Side-chain swaps in a minibinder for a Dongiaceae membrane protein

The target is a membrane protein from Dongiaceae.

Target sequence: MDPRLLLEFWLSDYARPLWFEKNAAFDAEIRHRFSGWIEPAAQGRFADWERRPDTALALVVLLDQFPRNIHRESPRAYLHDAVTLAIAMRAIARGHDQALPLDQRFFFYMPLEHSESLADQCRAMDLFRGWVEAHEGDPRRGKAEEAFRYVARHHEIIERFGRFPHRNRCLGRNSTPEELAFLTEPMSSF

Starting binder sequence: MSATERVQRALDRLADLAVERGKADPEDVANGYRPQIFRIDDKFDEEYIELLEELAEALEEMVAEGHKSVEKLLERVRAKLRELAAQ

This is the structural model for those sequences.
Amino acid sequence: MDPRLLLEFWLSDYARPLWFEKNAAFDAEIRHRFSGWIEPAAQGRFADWERRPDTALALVVLLDQFPRNIHRESPRAYLHDAVTLAIAMRAIARGHDQALPLDQRFFFYMPLEHSESLADQCRAMDLFRGWVEAHEGDPRRGKAEEAFRYVARHHEIIERFGRFPHRNRCLGRNSTPEELAFLTEPMSSF
Amino acid sequence: MSATERVQRALDRLADLAVERGKADPEDVANGYRPQIFRIDDKFDEEYIELLEELAEALEEMVAEGHKSVEKLLERVRAKLRELAAQ
């Protein structure tokens, strides 16, 4: 299980436009090539990947992004989020995010955006704000500002409810009356 | 069945109906997203009207129980029923 194969795939001209798309063929390719890597990674078998910025990125993508592509509408999408968050926080503390280009850097921050902890959401807001500011003079700044609006929405939801109501169904959690009403609003699900 | 459970059931049935009527993406509905419940406009869709009335009744019970947070949704459901009746 070589992290260079994952990086080559994920950073390819083929994959880049699909990173945040619902695409069955792309999801099937991720499932076919990489689904068997997830459990070993979550069990710590790829701890040596944390030593370099690029291989740490591969580890975070494998544990944060790939489960969301291949386990849509399933609790398995979130199964390893706590482990992934710990890995991402270590990578950030080591400066691995700062060693990568802007268009790769934000993947280290997404595990915090995915957390149901308000403290983690506040850290995500700070990191993504700095990431947007780093786009000064960059033609991609508008897309970075759009991504930040989604980050701010995640923070708002956790501040209001302490959890993501759209996850309640697949996690077997009973929704409150306020959460049921919220699910009828725009941008209540991601 | 509690009022909360009846609201949940009605929202789910309305979202499934929206998929059947070509007004919703099945993946969005499976992911818990529910704005689509307001997208059917056929005043002769008896099943739709019955489900909206069931939702309104359950929401009215929740309001009577003190759940003010659902009042805005109840207002939207009532407005939709009036809109269909006025056609």

All structures and binding outcomes here are computed predictions, not measurements.

1. The binder variant Q8E+L11Q underperforms the starting design in predicted binding. E8 adds a salt bridge to target R169, while Q11 trades packing against target L180 for a hydrogen bond to its backbone. The polar gains may not repay the lost leucine-to-leucine contact. The starting design remains the incumbent.

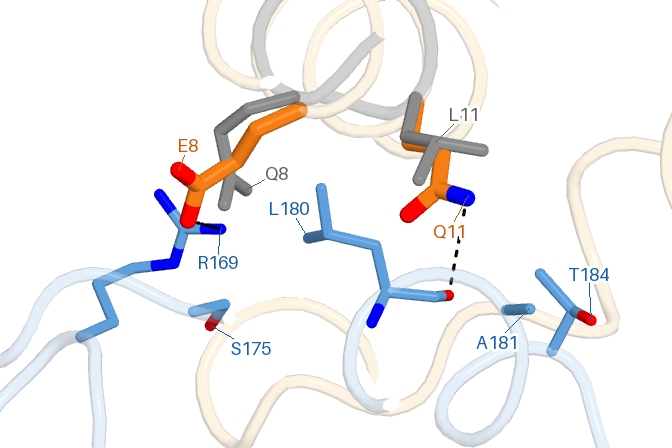
Q8E+L11Q near target R169 and L180, with old side chains gray, new ones orange and target residues blue. In every panel, a dashed line is a polar contact in that particular model; only those that persist from model to model count as bonds in the text.

2. D12E+E27D is predicted to enhance affinity and becomes the incumbent. Binder position 12 loses its salt bridge to target R169, but the shorter D27 rests against target K22, where E27 sat near the target's negative E73. Less repulsion may help, as may new packing between binder L11 and target T184.

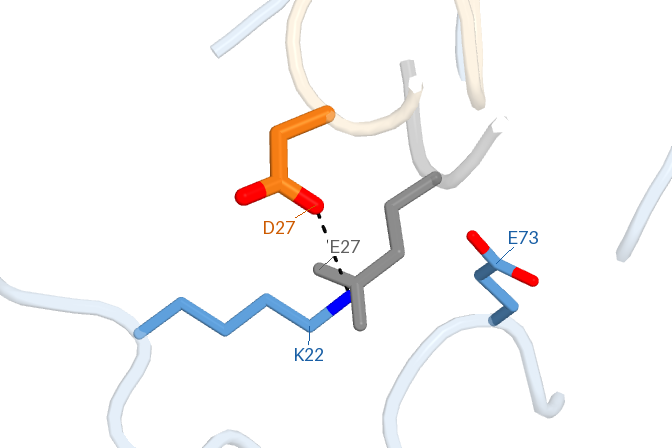
E27D with target K22 and E73.

3. I'd call V7A+R34M+R39E+F44D a predicted winner for binding, and it carries forward. M34 keeps the backbone hydrogen bond to target L183 but drops arginine's bonds to S189. A7 only grazes target L180, and positions 39 and 44 make no lasting contact. The benefit may be indirect: binder Q8 now bonds to the target's S175 backbone, and binder D16 pairs with target R169.

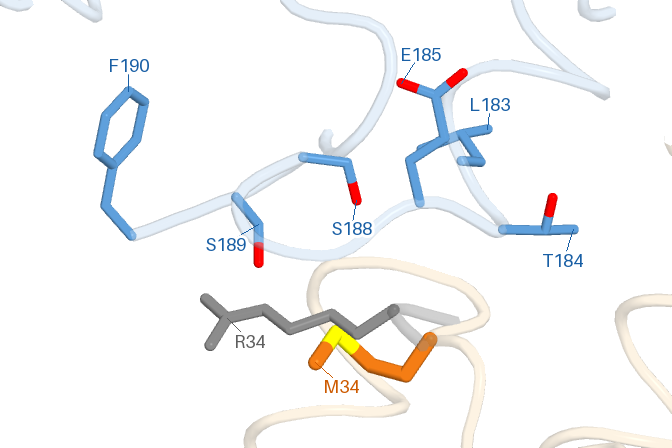
R34M with target L183, T184 and S189.

4. T4I+E5K+Y33N+L73M trails the incumbent in modelled binding. In the binder's loop, N33 loses tyrosine's packing against target L180 and L183, along with a backbone bond to L183. K5 also gives up a hydrogen bond to target N174. Either loss could outweigh I4's added contact with target T176.

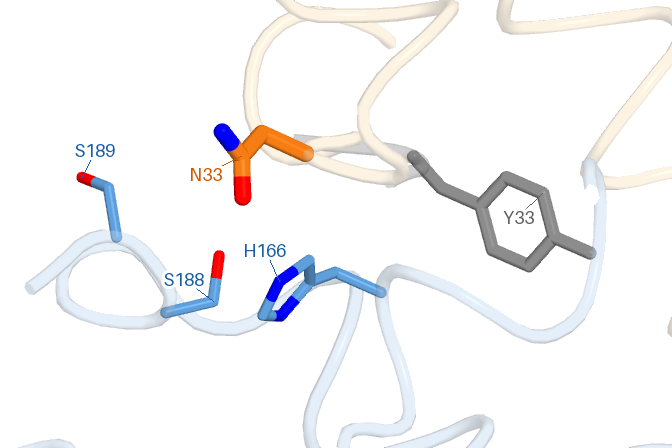
Y33N near target H166, S188 and S189, with the old binder laid onto the new pose.

5. E5Y+E12L+I37A is computed to be affinity-neutral, so the incumbent stays. L12 lies against target R169 just as glutamate does, suggesting that this contact needs no negative charge. Y5 loses the hydrogen bond to target N174, but binder Q8 picks one up, perhaps compensating.

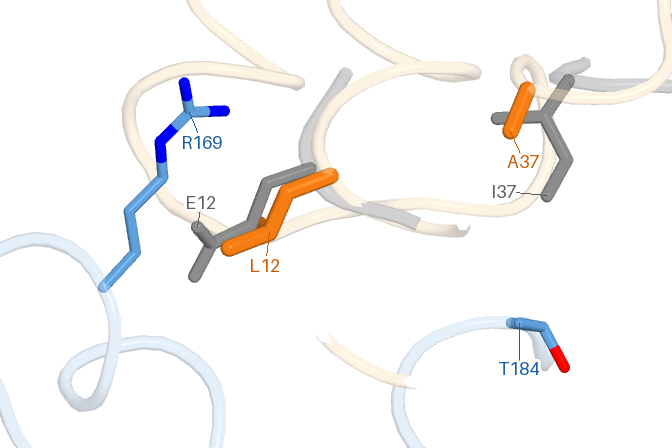
E12L+I37A with target R169 and T184.

6. I'd rate A30V+N31S+P35G a winner for predicted binding, making it the incumbent. In the binder's second helix, the larger V30 reaches target R72 as well as E73, and S31 hydrogen-bonds to target S189. G35 gives up proline's contact with target P186, but its flexibility may allow the new packing of binder M34 against target L183.

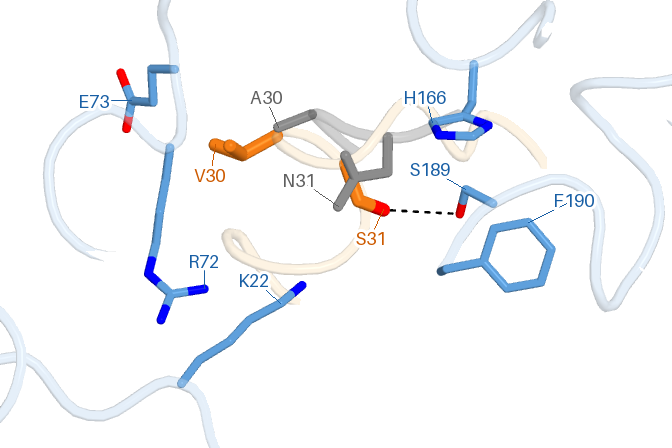
A30V+N31S with target R72, E73 and S189.

7. D28F+G35W is expected to bind less well than the incumbent. Both rings find partners, F28 at target K22 and W35 at target P186. Yet binder V30 leaves target R72, and binder S69 loses its bond to the target's E178 backbone, so the bulk may disturb the fit elsewhere.

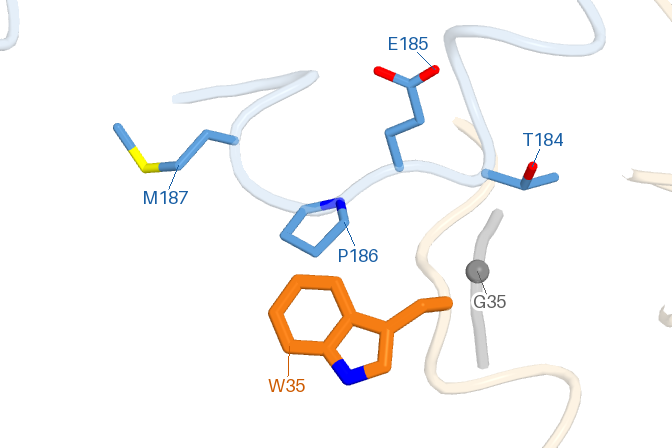
G35W with target T184, E185 and P186.

8. E5P+S31A+L73Q sharply reduces predicted affinity. A31 lacks the hydroxyl to bond with target S189. In the binder's fifth helix, Q73 replaces packing against target T184 with hydrogen bonds to T184 and the L180 backbone, while binder L11 loses L180. Proline may also strain the first helix, leaving several suspects.

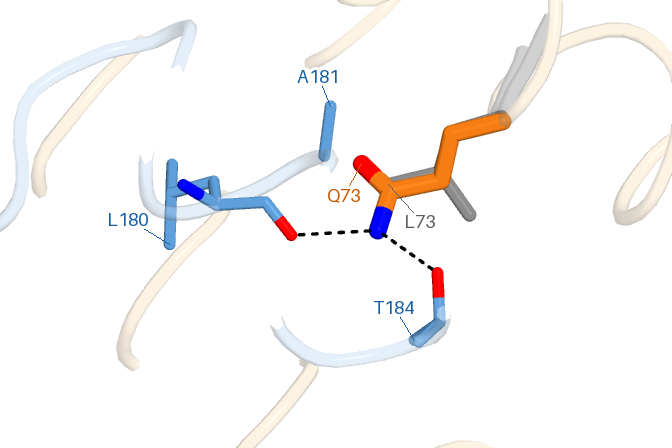
L73Q with target L180, A181 and T184.

9. I'd call E5D+A7L+L11E a heavy loser for modelled binding. L7 gains contact with target L180, and E11 still lies against it, but a charge probably suits that greasy side chain poorly. Binder Q8 also loses its bonds to the target backbone, and binder D16 its salt bridge to target R169.

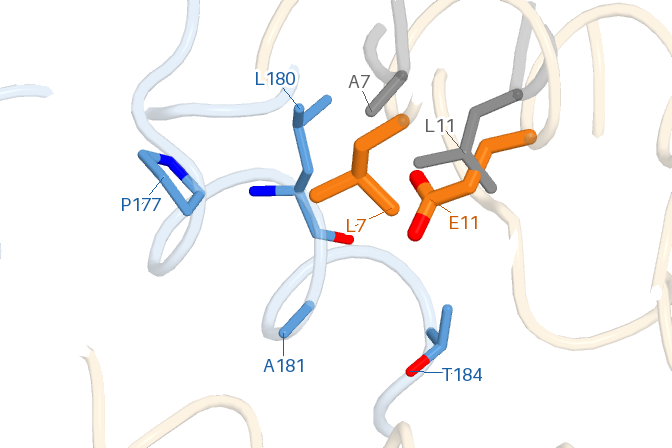
A7L+L11E with target P177, L180 and T184.

10. E5K+E12I+S69N falls far below the incumbent in predicted binding. N69 touches target P177 and E178 but lacks serine's hydrogen bond to the E178 backbone. Binder V30 also loses target R72 and E73. These losses may matter most, since I12 keeps contact with target R169 and K5 gains packing against target N174.

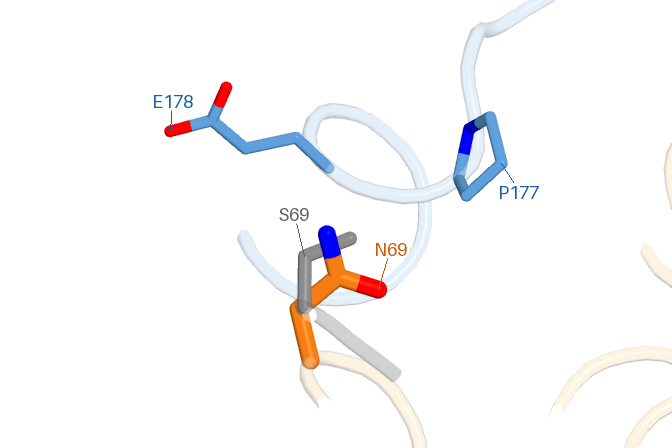
S69N with target P177 and E178.

11. L11Y+E12Q+D27K+M34F is strongly affinity-reducing in the prediction. This candidate cannot be placed reliably, so there are no new contacts to explain the result. The rings might crowd target L180 and L183, where binder L11 and M34 normally sit, and K27 might repel target K22.

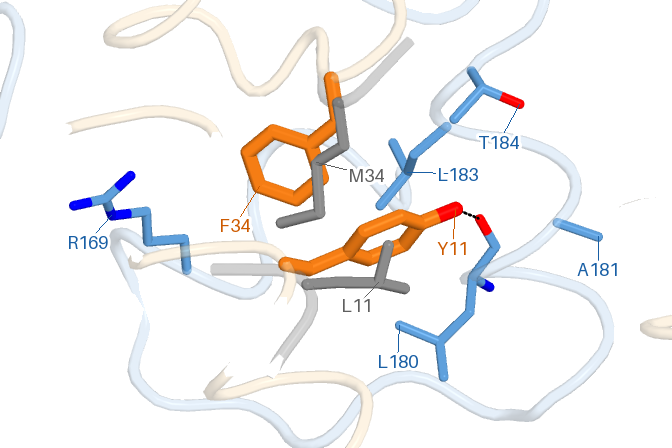
L11Y+M34F with target L180, L183 and T184.

12. I'd judge E12A+L73S a big loser for expected binding. A12 still meets target R169, and S73 even adds a hydrogen bond to target T184. However, the binder shifts, and its T4, D27 and V30 lose interactions with target P177, K22 and R72, respectively. The original side chains may help seat it.

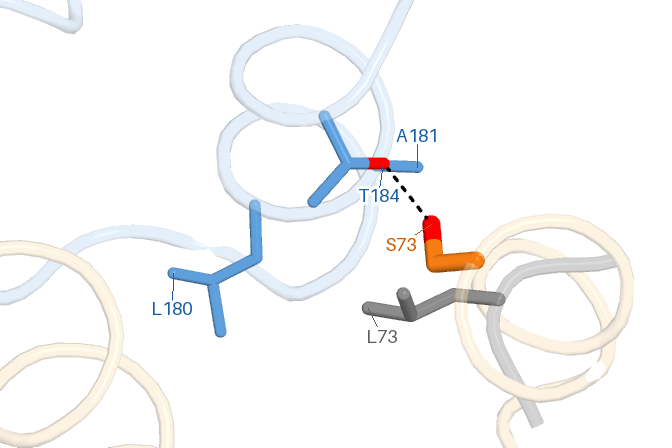
L73S with target L180, A181 and T184.

13. Q8N+V29D+M34S+M62V underperforms the incumbent in computed binding. The shorter N8 keeps the bond to target S175 but no longer reaches R173 or L180. S34 lets go of target L183, and D29 brings a like charge near target E73. The binder also repositions, making blame hard to assign.

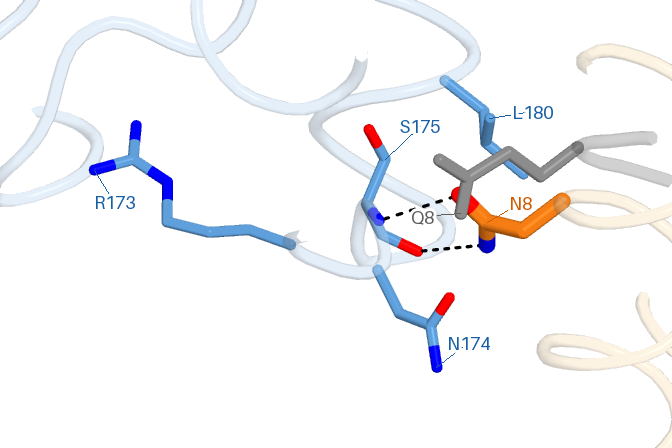
Q8N with target R173, S175 and L180.

14. E5D+D28N lowers predicted affinity. Neither position has much contact with the target before or after, so local chemistry explains little. Farther away, binder V30 loses target R72 and E73, and binder M34 loses its backbone bond to target L183.

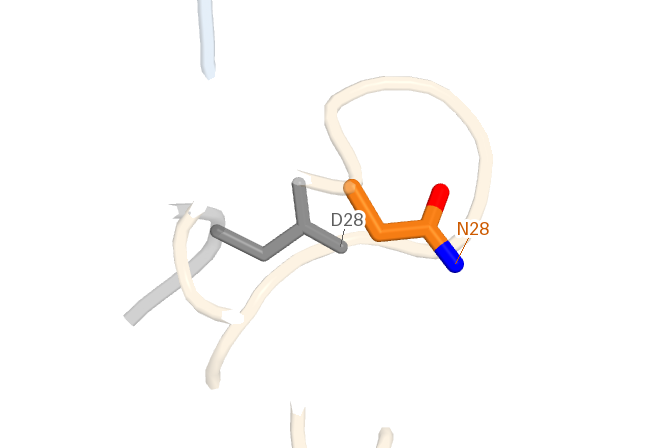
D28N, with the old binder laid onto the new pose and no target residue close enough to draw.

15. I'd call Q8H+E12Q+G32A+R76K a major loser for predicted binding. H8 stays against target L180 but loses glutamine's bonds to the R173 and S175 backbone. K76 drops arginine's bond to target T184, and binder S31, next to the new A32, drops its bond to target S189. This thinner hydrogen-bond network is a plausible cause.

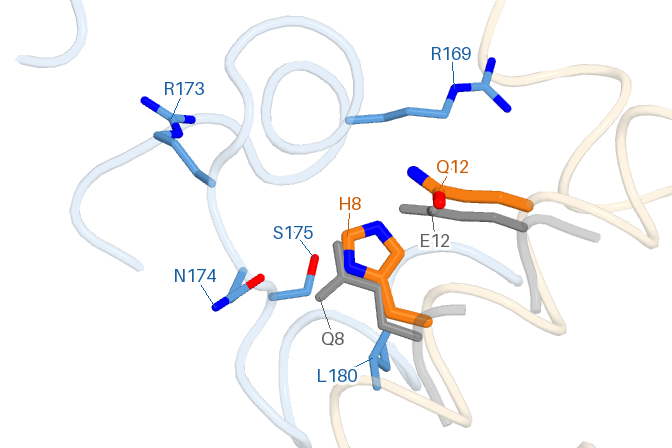
Q8H+E12Q with target R169, R173, S175 and L180.

16. T4I+L73Q lags far behind the incumbent in modelled binding. I4 keeps contact with target P177, and Q73 adds a hydrogen bond to target T184. As in candidate 8, though, binder L11 comes off target L180, hinting that glutamine at 73 unsettles the nearby hydrophobic packing.

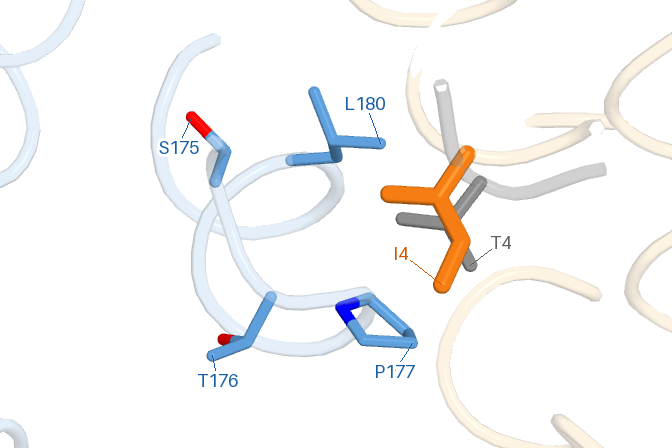
T4I with target T176, P177 and L180.

17. A7V+M34F+G35P cuts computed affinity steeply. V7 and P35 restore starting residues, and V7 regains target L180. F34 lies along target T184, E185 and P186, abandoning methionine's packing and backbone bond at L183. Binder Y33 takes over that bond, apparently without making up for the rearrangement.

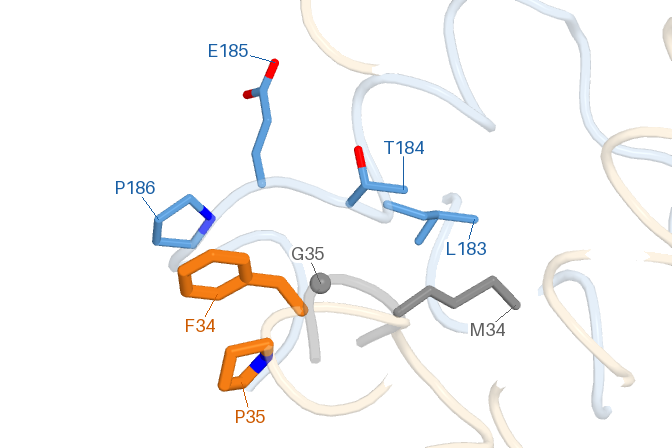
M34F+G35P with target L183, T184, E185 and P186.

18. I'd rate Q8D+L73Q a severe loser for predicted binding. No dependable bound structure emerges, so any explanation is tentative. Aspartate may be too short for binder Q8's role and lacks its hydrogen-bond-donating amide, while Q73 again removes the leucine facing target T184.

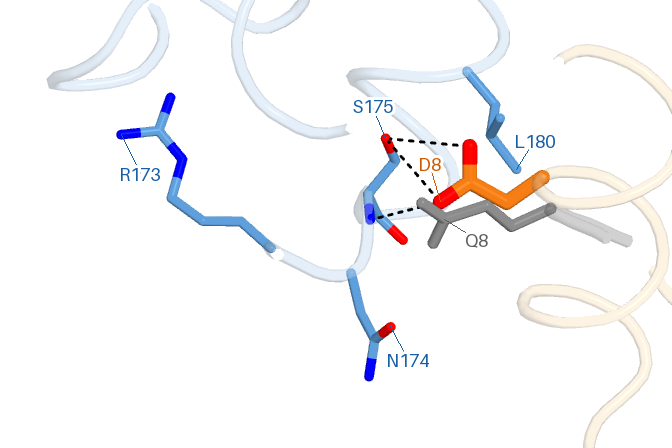
Q8D with target R173, S175 and L180.

The best design overall is candidate 6, which combines D12E+E27D, V7A+R34M+R39E+F44D and A30V+N31S+P35G. Its predicted binding is far better than the starting design's, and its interface is modelled with confidence.

Final binder sequence: MSATERAQRALERLADLAVERGKADPDDVVSGYMGQIFEIDDKDDEEYIELLEELAEALEEMVAEGHKSVEKLLERVRAKLRELAAQ

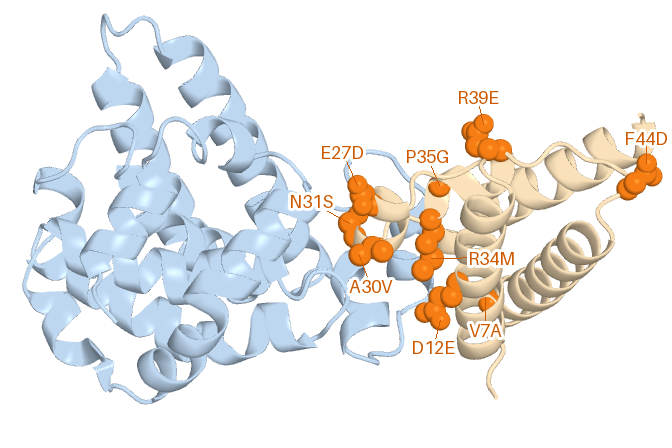
The final complex, with the target pale blue, the binder pale orange and side chains that differ from the start as orange spheres.

So what does this target want? Every candidate combines swaps, so preferences at single positions are inferences. The predictions favor close packing along the target's P177 to T184 stretch: binder T4, M62, H67 and V70 around P177, leucine at binder position 11 against L180, methionine at 34 against L183, and tyrosine at 33 and leucine at 73 against T184.

Around that patch, they favor well-placed polar groups: binder Q8 reaching the target's R173 and S175 backbone, and binder S31, S69 and R76 bonding to target S189, the E178 backbone and T184, respectively. Aspartates at binder positions 16 and 27 suit the target's positive R169 and K22, and valine at 30 fits against target R72 and E73.

The predictions disfavor candidates with polar residues at binder positions 11 or 73, aromatic rings at 34 or 35, a replacement for Q8, or an added acid near target E73. An extra hydrogen bond is a poor reason to give up hydrophobic packing here.